Client: The target is a DUF1659 domain-containing protein from Synergistales: MASYIPVQSRLNIRVQVGTDAEGKPVLANLNIRDIDPAATAEAIASVTQAIGSLLAYPVVDTYKIDTDELDTAA

The starting antibody Fv, numbered sequentially along each chain, is: VH: EVQLQQSGPELVKPGASVKMSCKASGYTSLFSDMHWVKQKPGQGLEWIGYIIPLVGYTKYNEKFKGKATLTSDKSSSTAYMELSSLTSEDSAVYYCARSARDDYWGQGTLVTVSA VL: DIVMTQSPATLSVTPGDRVSLSCRASQSIDVYLHWYRQKSHESPRLLIKYAKRLESGIPSRFSGSGSGSDFTLSINSVEPEDVGVYYCQNRYRAPYTFGSGTKLEIK

Modelled complex:
């Protein structure tokens, strides 16, 4: 039976750092590596909110990015 | 190389509180979970909870809510655990550990509760 | 809480033996299981994470298998340095409970 084996997980938190000449938001990325692959959405939301409170810029969105190895031998 | 250095052994009386520390040295991810584990003499491992030191987010084993309090000081890369209302059941070695990308364990803090 | 059940409680072997240690979870934890060894008077050391990924610096004689609720740690040729207590840990969701351990000893 095949399975996915976690390799690493990270957060990409995007913040608005300005507005361009056309009125579109200018975004910057914050990458937080080596988070628990099994982290719950609630824990991630708490971390994102806490980081947003530390920044001068509002948080736009957050992605959890998981890398897995496909194991076909099981 | 990452090392987790824990504070020294504590001999305390029943009813008191104790606060121990776990300091990371070397390069580690700032957002890695710091876990705390209890081991009574000659017994197995019990998970207490974790803290994300940079932001102070905590998750506790319900068994240890009201007994253990996890805190951190991100300026010094130090995590803390306070145990309150100590009894003989709290006599144990307490480990801090990180296990995100790489696994690191502190050397343990021995707590002895004695009348 | 997810209960982790390890068997046998004690395993006495001769160097060179192939051994298998069992860990069962009370509900599915997918592959979110870690294996540790604790030698006398030492901190636990991670051997295998996510059921089968061998940690850096751990000899290839160690391997892990299983998914869901049944997991096995195998040592294909036991060496004297492998003496210690082996623990499995649920890493699927908190509380991240440990099994009661399997003590590996040399005859």
């Amino acid at each position: 039976m095949a399975s996915y084996i976690p390799v690493q997980s990270r957060l990409n938190i995007r913040v608005q750092v300005g507005t361009d000449a056309e009125g579109k938001p200018v975004l910057a990325n914050l990458n937080i590596r080596d988070i628990d692959p099994a982290a719950t959405a609630e824990a991630i939301a708490s971390v994102t909110q806490a980081i947003g409170s530390l920044l001068a810029y509002p948080v736009v969105d957050t992605y959890k990015i998981d890398t897995d190895e496909l194991d076909t031998a099981a | 190389e990452v090392q987790l250095q824990q504070s020294g052994p504590e001999l305390v009386k029943p009813g008191a509180s104790v606060k121990m520390s776990c300091k990371a040295s070397g390069y580690t991810s700032l957002f890695s979970d710091m876990h705390w584990v209890k081991q009574k003499p000659g017994q197995g491992l019990e998970w207490i909870g974790y803290i994300i030191p940079l932001v102070g987010y905590t998750k506790y084993n319900e068994k240890f809510k009201g007994k253990a309090t996890l805190t951190s000081d991100k300026s010094s890369s130090t995590a803390y655990m306070e145990l309150s209302s100590l009894t003989s059941e709290d006599s144990a070695v307490y480990y801090c550990a990180r296990s995100a990308r790489d696994d690191y364990w502190g050397q343990g803090t021995l707590v002895t509760v004695s009348a | 809480d997810i209960v982790m059940t390890q068997s046998p409680a004690t395993l006495s072997v001769t160097p060179g033996d192939r051994v298998s240690l069992s860990c069962r979870a009370s509900q599915s934890i997918d592959v979110y299981l870690h294996w540790y060894r604790q030698k006398s008077h030492e901190s636990p050391r991670l051997l295998i994470k996510y059921a089968k990924r061998l940690e850096s610096g751990i000899p290839s004689r160690f391997s892990g298998s299983g998914s869901g609720s049944d997991f096995t740690l195998s040592i294909n040729s036991v060496e004297p340095e492998d003496v210690g207590v082996y623990y499995c840990q649920n890493r699927y969701r908190a509380p991240y409970t440990f099994g009661s351990g399997t003590k590996l000893e040399i005859k």

What is the site like?

Consultant: It spans helical residues between E42 and L54, a strand and loop from I32 to T40, and strand residues S3 to Q8, E69 and D71. Binder residues carry VH or VL here; all others are the target's. Every structure and binding outcome is a prediction, with no measurement behind it.

Client: The first round combines VH S32K, VL K52N and VL R53Y. The serine grazes D34, the lysine pairs with D71, and the arginine pairs with E69 and contacts I5 to V7. Might binding be poorer?

Consultant: Yes, far poorer binding is expected, and no reliable pose emerges. Removing two salt bridges may contribute, but no change is isolated. The start remains the current lead.

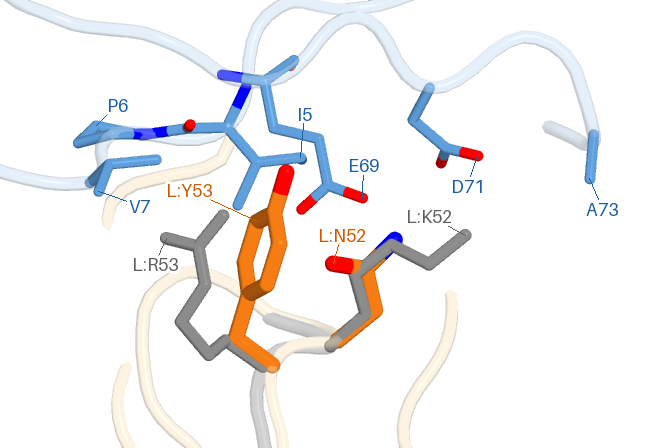
VL R53Y and K52N laid onto the starting pose near I5, E69 and D71, with old side chains gray, new ones orange and target residues blue. Dashes in these pictures mark polar contacts in a single prediction; the description keeps to bonds found in a majority of the models.

Client: Which way does binding move with VH S32N and VH V55S? The serine skims D34, and the valine rests on A50.

Consultant: Sharply upward in the prediction, and both are kept. VH N32 hydrogen-bonds to the D34 backbone and VH S55 to S46, while VH I52 and VH L54 gain hydrophobic contacts. Small polar groups seem to suit these spots.

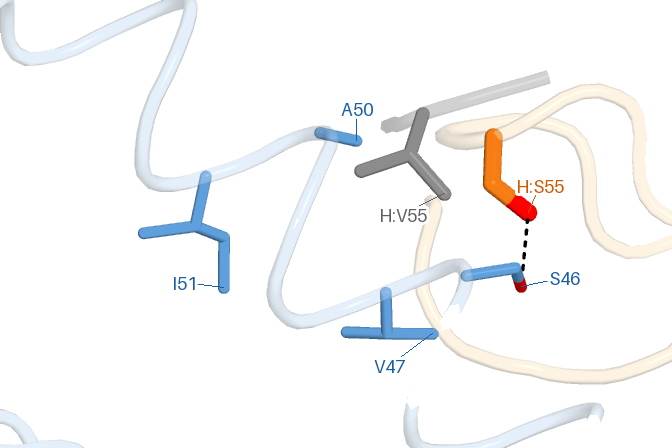
VH V55S beside S46 and A50.

Client: Do VH D33P, VH L54I and VL I29V improve on the current lead? The aspartate sits near D36, the leucine touches A50 and I51, and the isoleucine has no stable contact.

Consultant: Yes, a predicted improvement, and all three carry forward. VH P33 only brushes D36, VH I54 meets V47 and L54, and VL V29 stays clear. VH N32 adds a bond to the D36 backbone. Relieving repulsion between aspartates plausibly helps, though the credit cannot be divided.

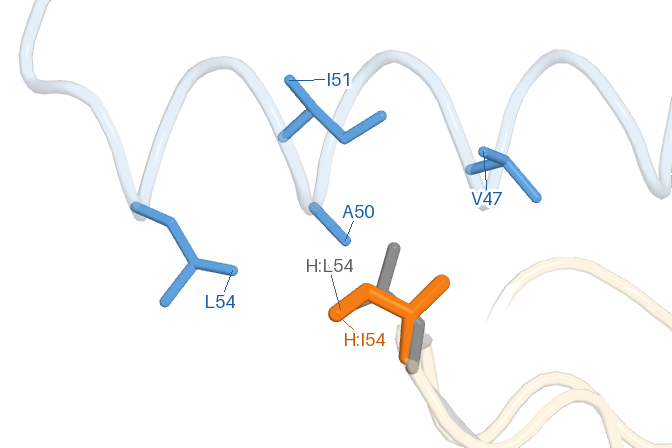
VH L54I among V47, A50, I51 and L54.

Client: VL R53 contacts I5 to V7 and pairs with E69. Might VL R53G bind more poorly?

Consultant: No, binding should be similar, and the current lead stays. Glycine loses those contacts, but VH T28 and VH R98 engage D34, perhaps compensating.

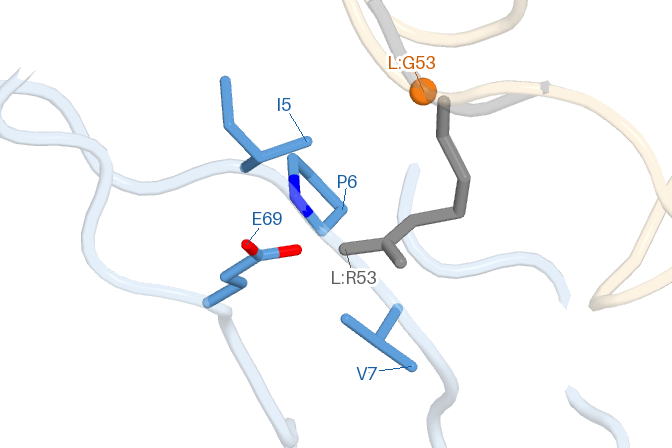
VL R53G near I5, P6, V7 and E69.

Client: VH I54 lies against V47 and L54. Which direction does VH I54W take binding?

Consultant: Steeply downward, as modelled, so it is dropped. Tryptophan touches A50 and I51 as well, but its bulk may keep the binder from seating well on the helix.

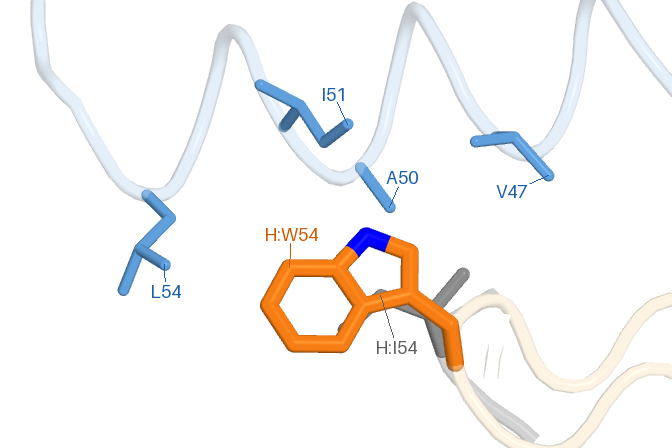
VH I54W against V47, A50, I51 and L54.

Client: Is VH F31W with VH Y57N an improvement? The phenylalanine contacts I32, V47 and I51; the tyrosine covers E42, A43 and S46.

Consultant: No, a predicted step backward. Tryptophan trades I51 for I35 and bonds to the R33 backbone, while asparagine keeps only S46. Poorer coverage of the helix may be the cost.

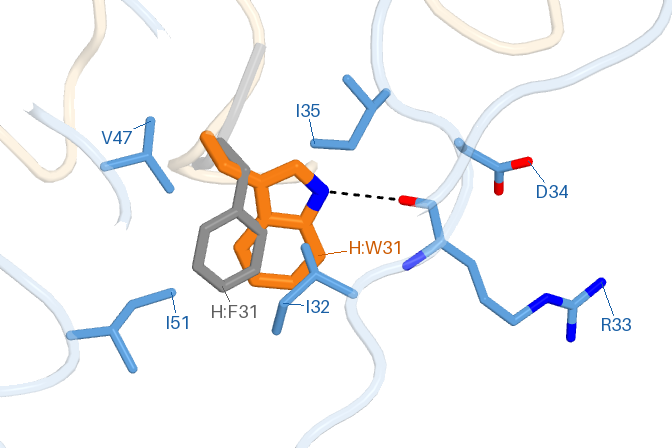
VH F31W near I32, R33, I35, V47 and I51.

Client: VH N32 bonds to the backbone of D34 and D36. Might VH N32Y weaken binding?

Consultant: No, similar binding is expected, and asparagine stays. Tyrosine bonds to the R33 backbone and leans on D34, apparently an even exchange.

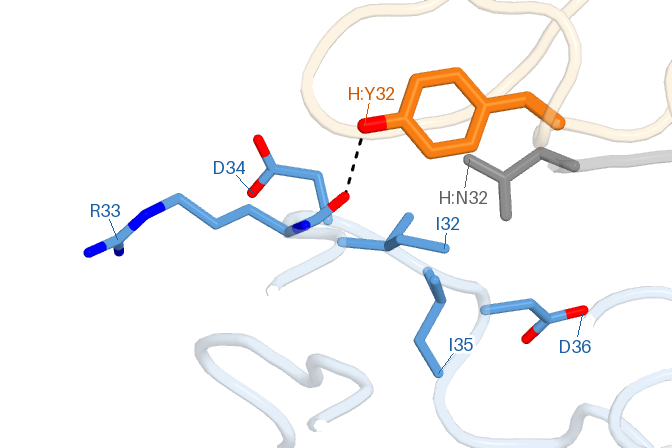
VH N32Y alongside R33, D34 and D36.

Client: What direction for VH F31E, VH Y57R and VL Y50R? These rings contact the I32 patch, the helix around A43, and P6 and P37, respectively.

Consultant: Far downward in the prediction, with no dependable pose. Charged groups probably fit these largely nonpolar surfaces badly, so the current lead stands.

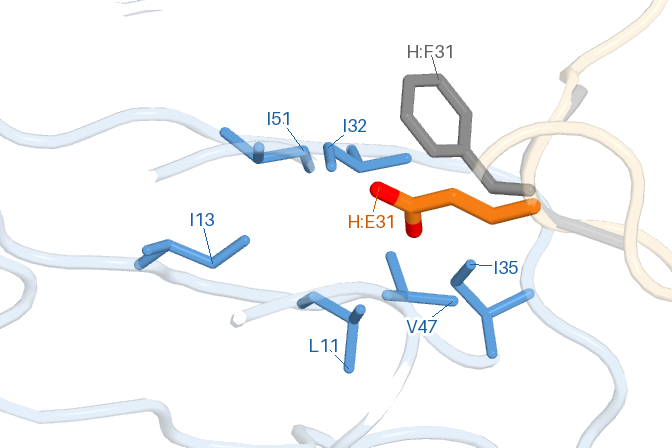
VH F31E laid onto the current lead's pose near I32, I35, V47 and I51.

Client: Are VH Y50I and VL Y50Q an improvement? The VH tyrosine grazes T40 and A43; the VL one lies on P6 and P37.

Consultant: No, a large computed step backward. Isoleucine makes no lasting contact, glutamine keeps only P6, and VH N32 loses its D36 bond. Aromatic rings pack well on proline, which may explain part of the loss.

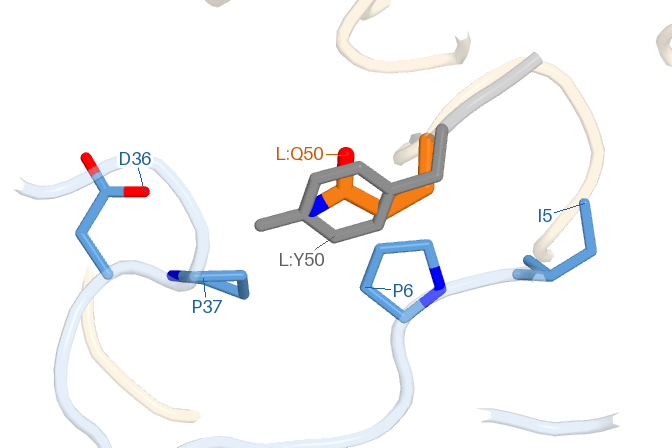
VL Y50Q near P6 and P37.

Client: VH R101 rests against D34. Might VH R101T bind more poorly?

Consultant: No, it should bind better, and it becomes the current lead. Threonine hydrogen-bonds to D34 through both side chain and backbone. VH T28 also bonds to D34, and VH R98 forms a salt bridge with it. The shorter side chain may let this network settle.

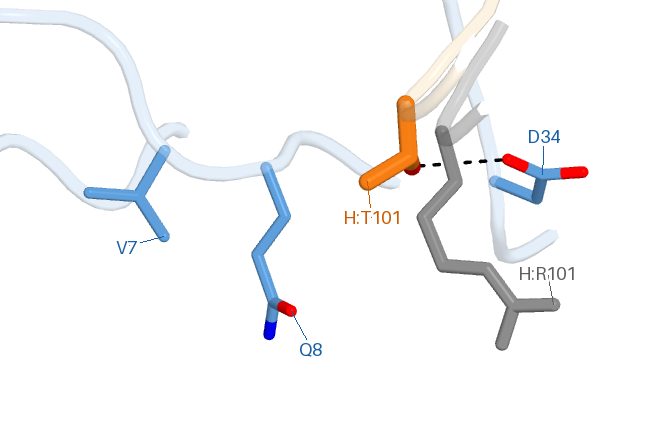
VH R101T near D34, V7 and Q8.

Client: Which way with VH F31I, VH I54L and VH A100S? The originals touch I32, V47 and I51; V47, A50 and L54; and D34, respectively.

Consultant: Downward, by prediction, so none is kept. VH I31 swaps I51 for I35, VH L54 shifts to A50 and I51, and VH S100 just skims D34 and D36. VH T28 loses D34. Even conservative changes may disturb the fit.

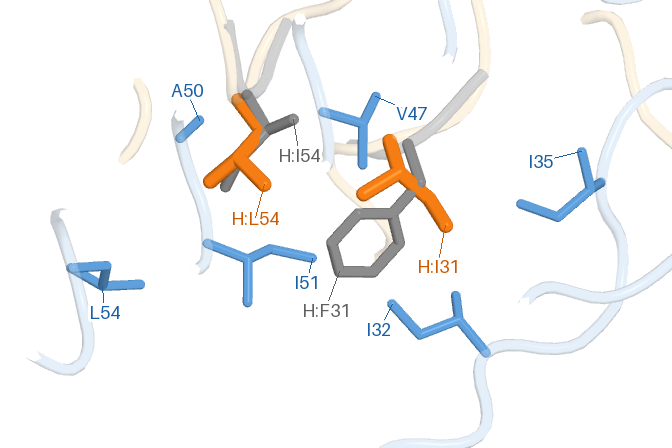
VH F31I and I54L near I32, I35, V47, A50, I51 and L54.

Client: Does VH F31S with VH Y57L improve things? The phenylalanine fills the I32 patch, and the tyrosine spans E42, A43 and S46.

Consultant: No, a step backward is expected. Leucine retains those partners and VH K59 pairs with E42, but serine reaches only V47, and VH T28 leaves D34. Lost hydrophobic packing is a likely cause.

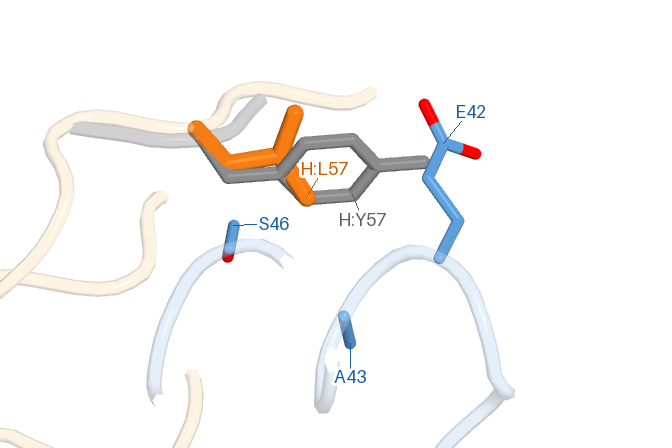
VH Y57L beside E42, A43 and S46.

Client: Might VH Y57L with VH T101R bind more poorly? That replaces the same tyrosine and the threonine bonded to D34.

Consultant: Yes, poorer binding is expected. Leucine again holds its partners. Arginine forms a salt bridge with D34, but VH T28 and VH R98 let go, suggesting that one bridge cannot replace the network.

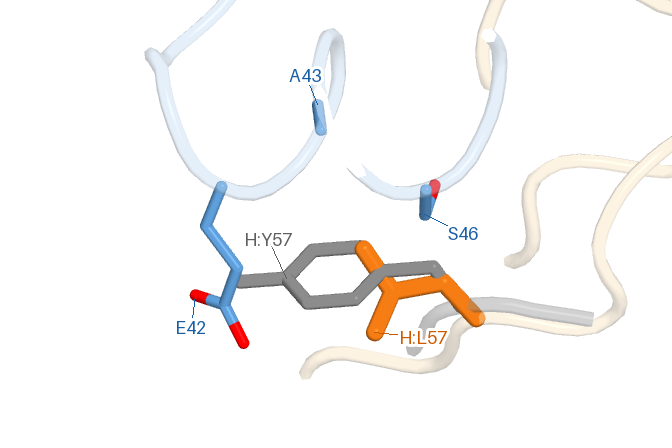
VH Y57L against E42, A43 and S46.

Client: What direction for VH F31I and VH P33H? The phenylalanine contacts I32, V47 and I51, and the proline grazes D36.

Consultant: Downward, as computed. Isoleucine again misses I51, and histidine touches D36 and A39. VH T28 loses D34 and VH N32 loses I35, so the loop may sit less well.

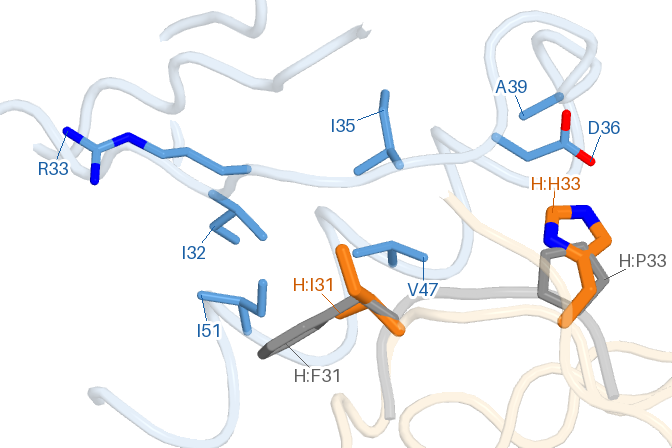
VH F31I and P33H near I32, I35, D36, A39, V47 and I51.

Client: Do VH N32Y and VH I54L beat the current lead? The asparagine engages D34 to D36; the isoleucine touches V47, A50 and L54.

Consultant: No, a predicted step backward. Tyrosine bonds to the R33 backbone, leucine moves to A50 and I51, VH F31 loses V47, and VH T28 loses D34. Tyrosine alone is neutral in an earlier lead, which tentatively implicates leucine.

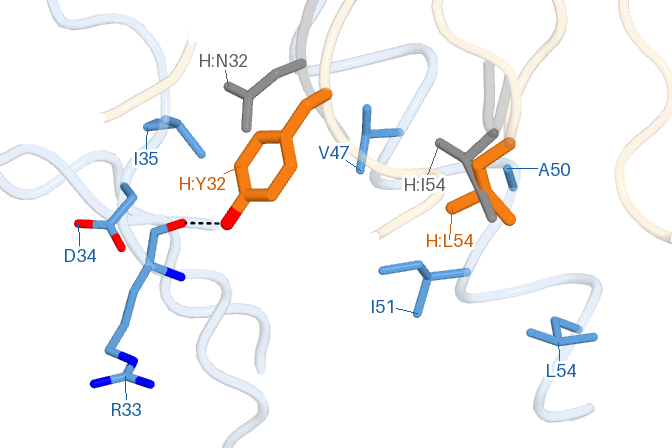
VH N32Y and I54L near R33, D34, V47, A50, I51 and L54.

Client: Which design is best overall?

Consultant: The one carrying VH S32N, D33P, L54I, V55S and R101T plus VL I29V, predicted to bind far better than the start: VH: EVQLQQSGPELVKPGASVKMSCKASGYTSLFNPMHWVKQKPGQGLEWIGYIIPISGYTKYNEKFKGKATLTSDKSSSTAYMELSSLTSEDSAVYYCARSATDDYWGQGTLVTVSA VL: DIVMTQSPATLSVTPGDRVSLSCRASQSVDVYLHWYRQKSHESPRLLIKYAKRLESGIPSRFSGSGSGSDFTLSINSVEPEDVGVYYCQNRYRAPYTFGSGTKLEIK

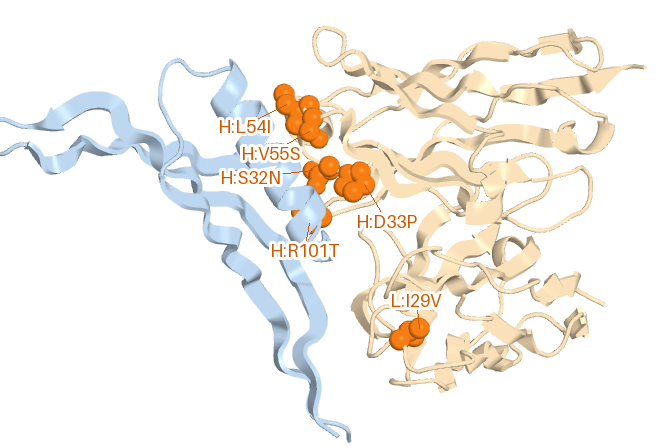
The final complex, with the target pale blue, the binder pale orange and side chains that differ from the start as orange spheres.

Client: What does this target want from a binder?

Consultant: The predictions favor well-fitted hydrophobic side chains on the patch from I32 to the helix: phenylalanine at VH 31 and isoleucine at VH 54. They also favor tyrosine at VH 57 along the helix and at VL 50 against the prolines, although these tyrosines and the phenylalanine are only ever changed in combination.

Around D34 and D36, the preference is for polar partners: VH T28, VH N32, VH R98, VH S99 and VH T101. VH S55 supplies a hydroxyl for S46. VL K52 and VL R53 match D71 and E69, but the arginine appears dispensable.

The modelled outcomes argue against tryptophan at VH 54 and arginine at VH 101 and, less directly, against an acid facing D36 or charges replacing the aromatic contacts.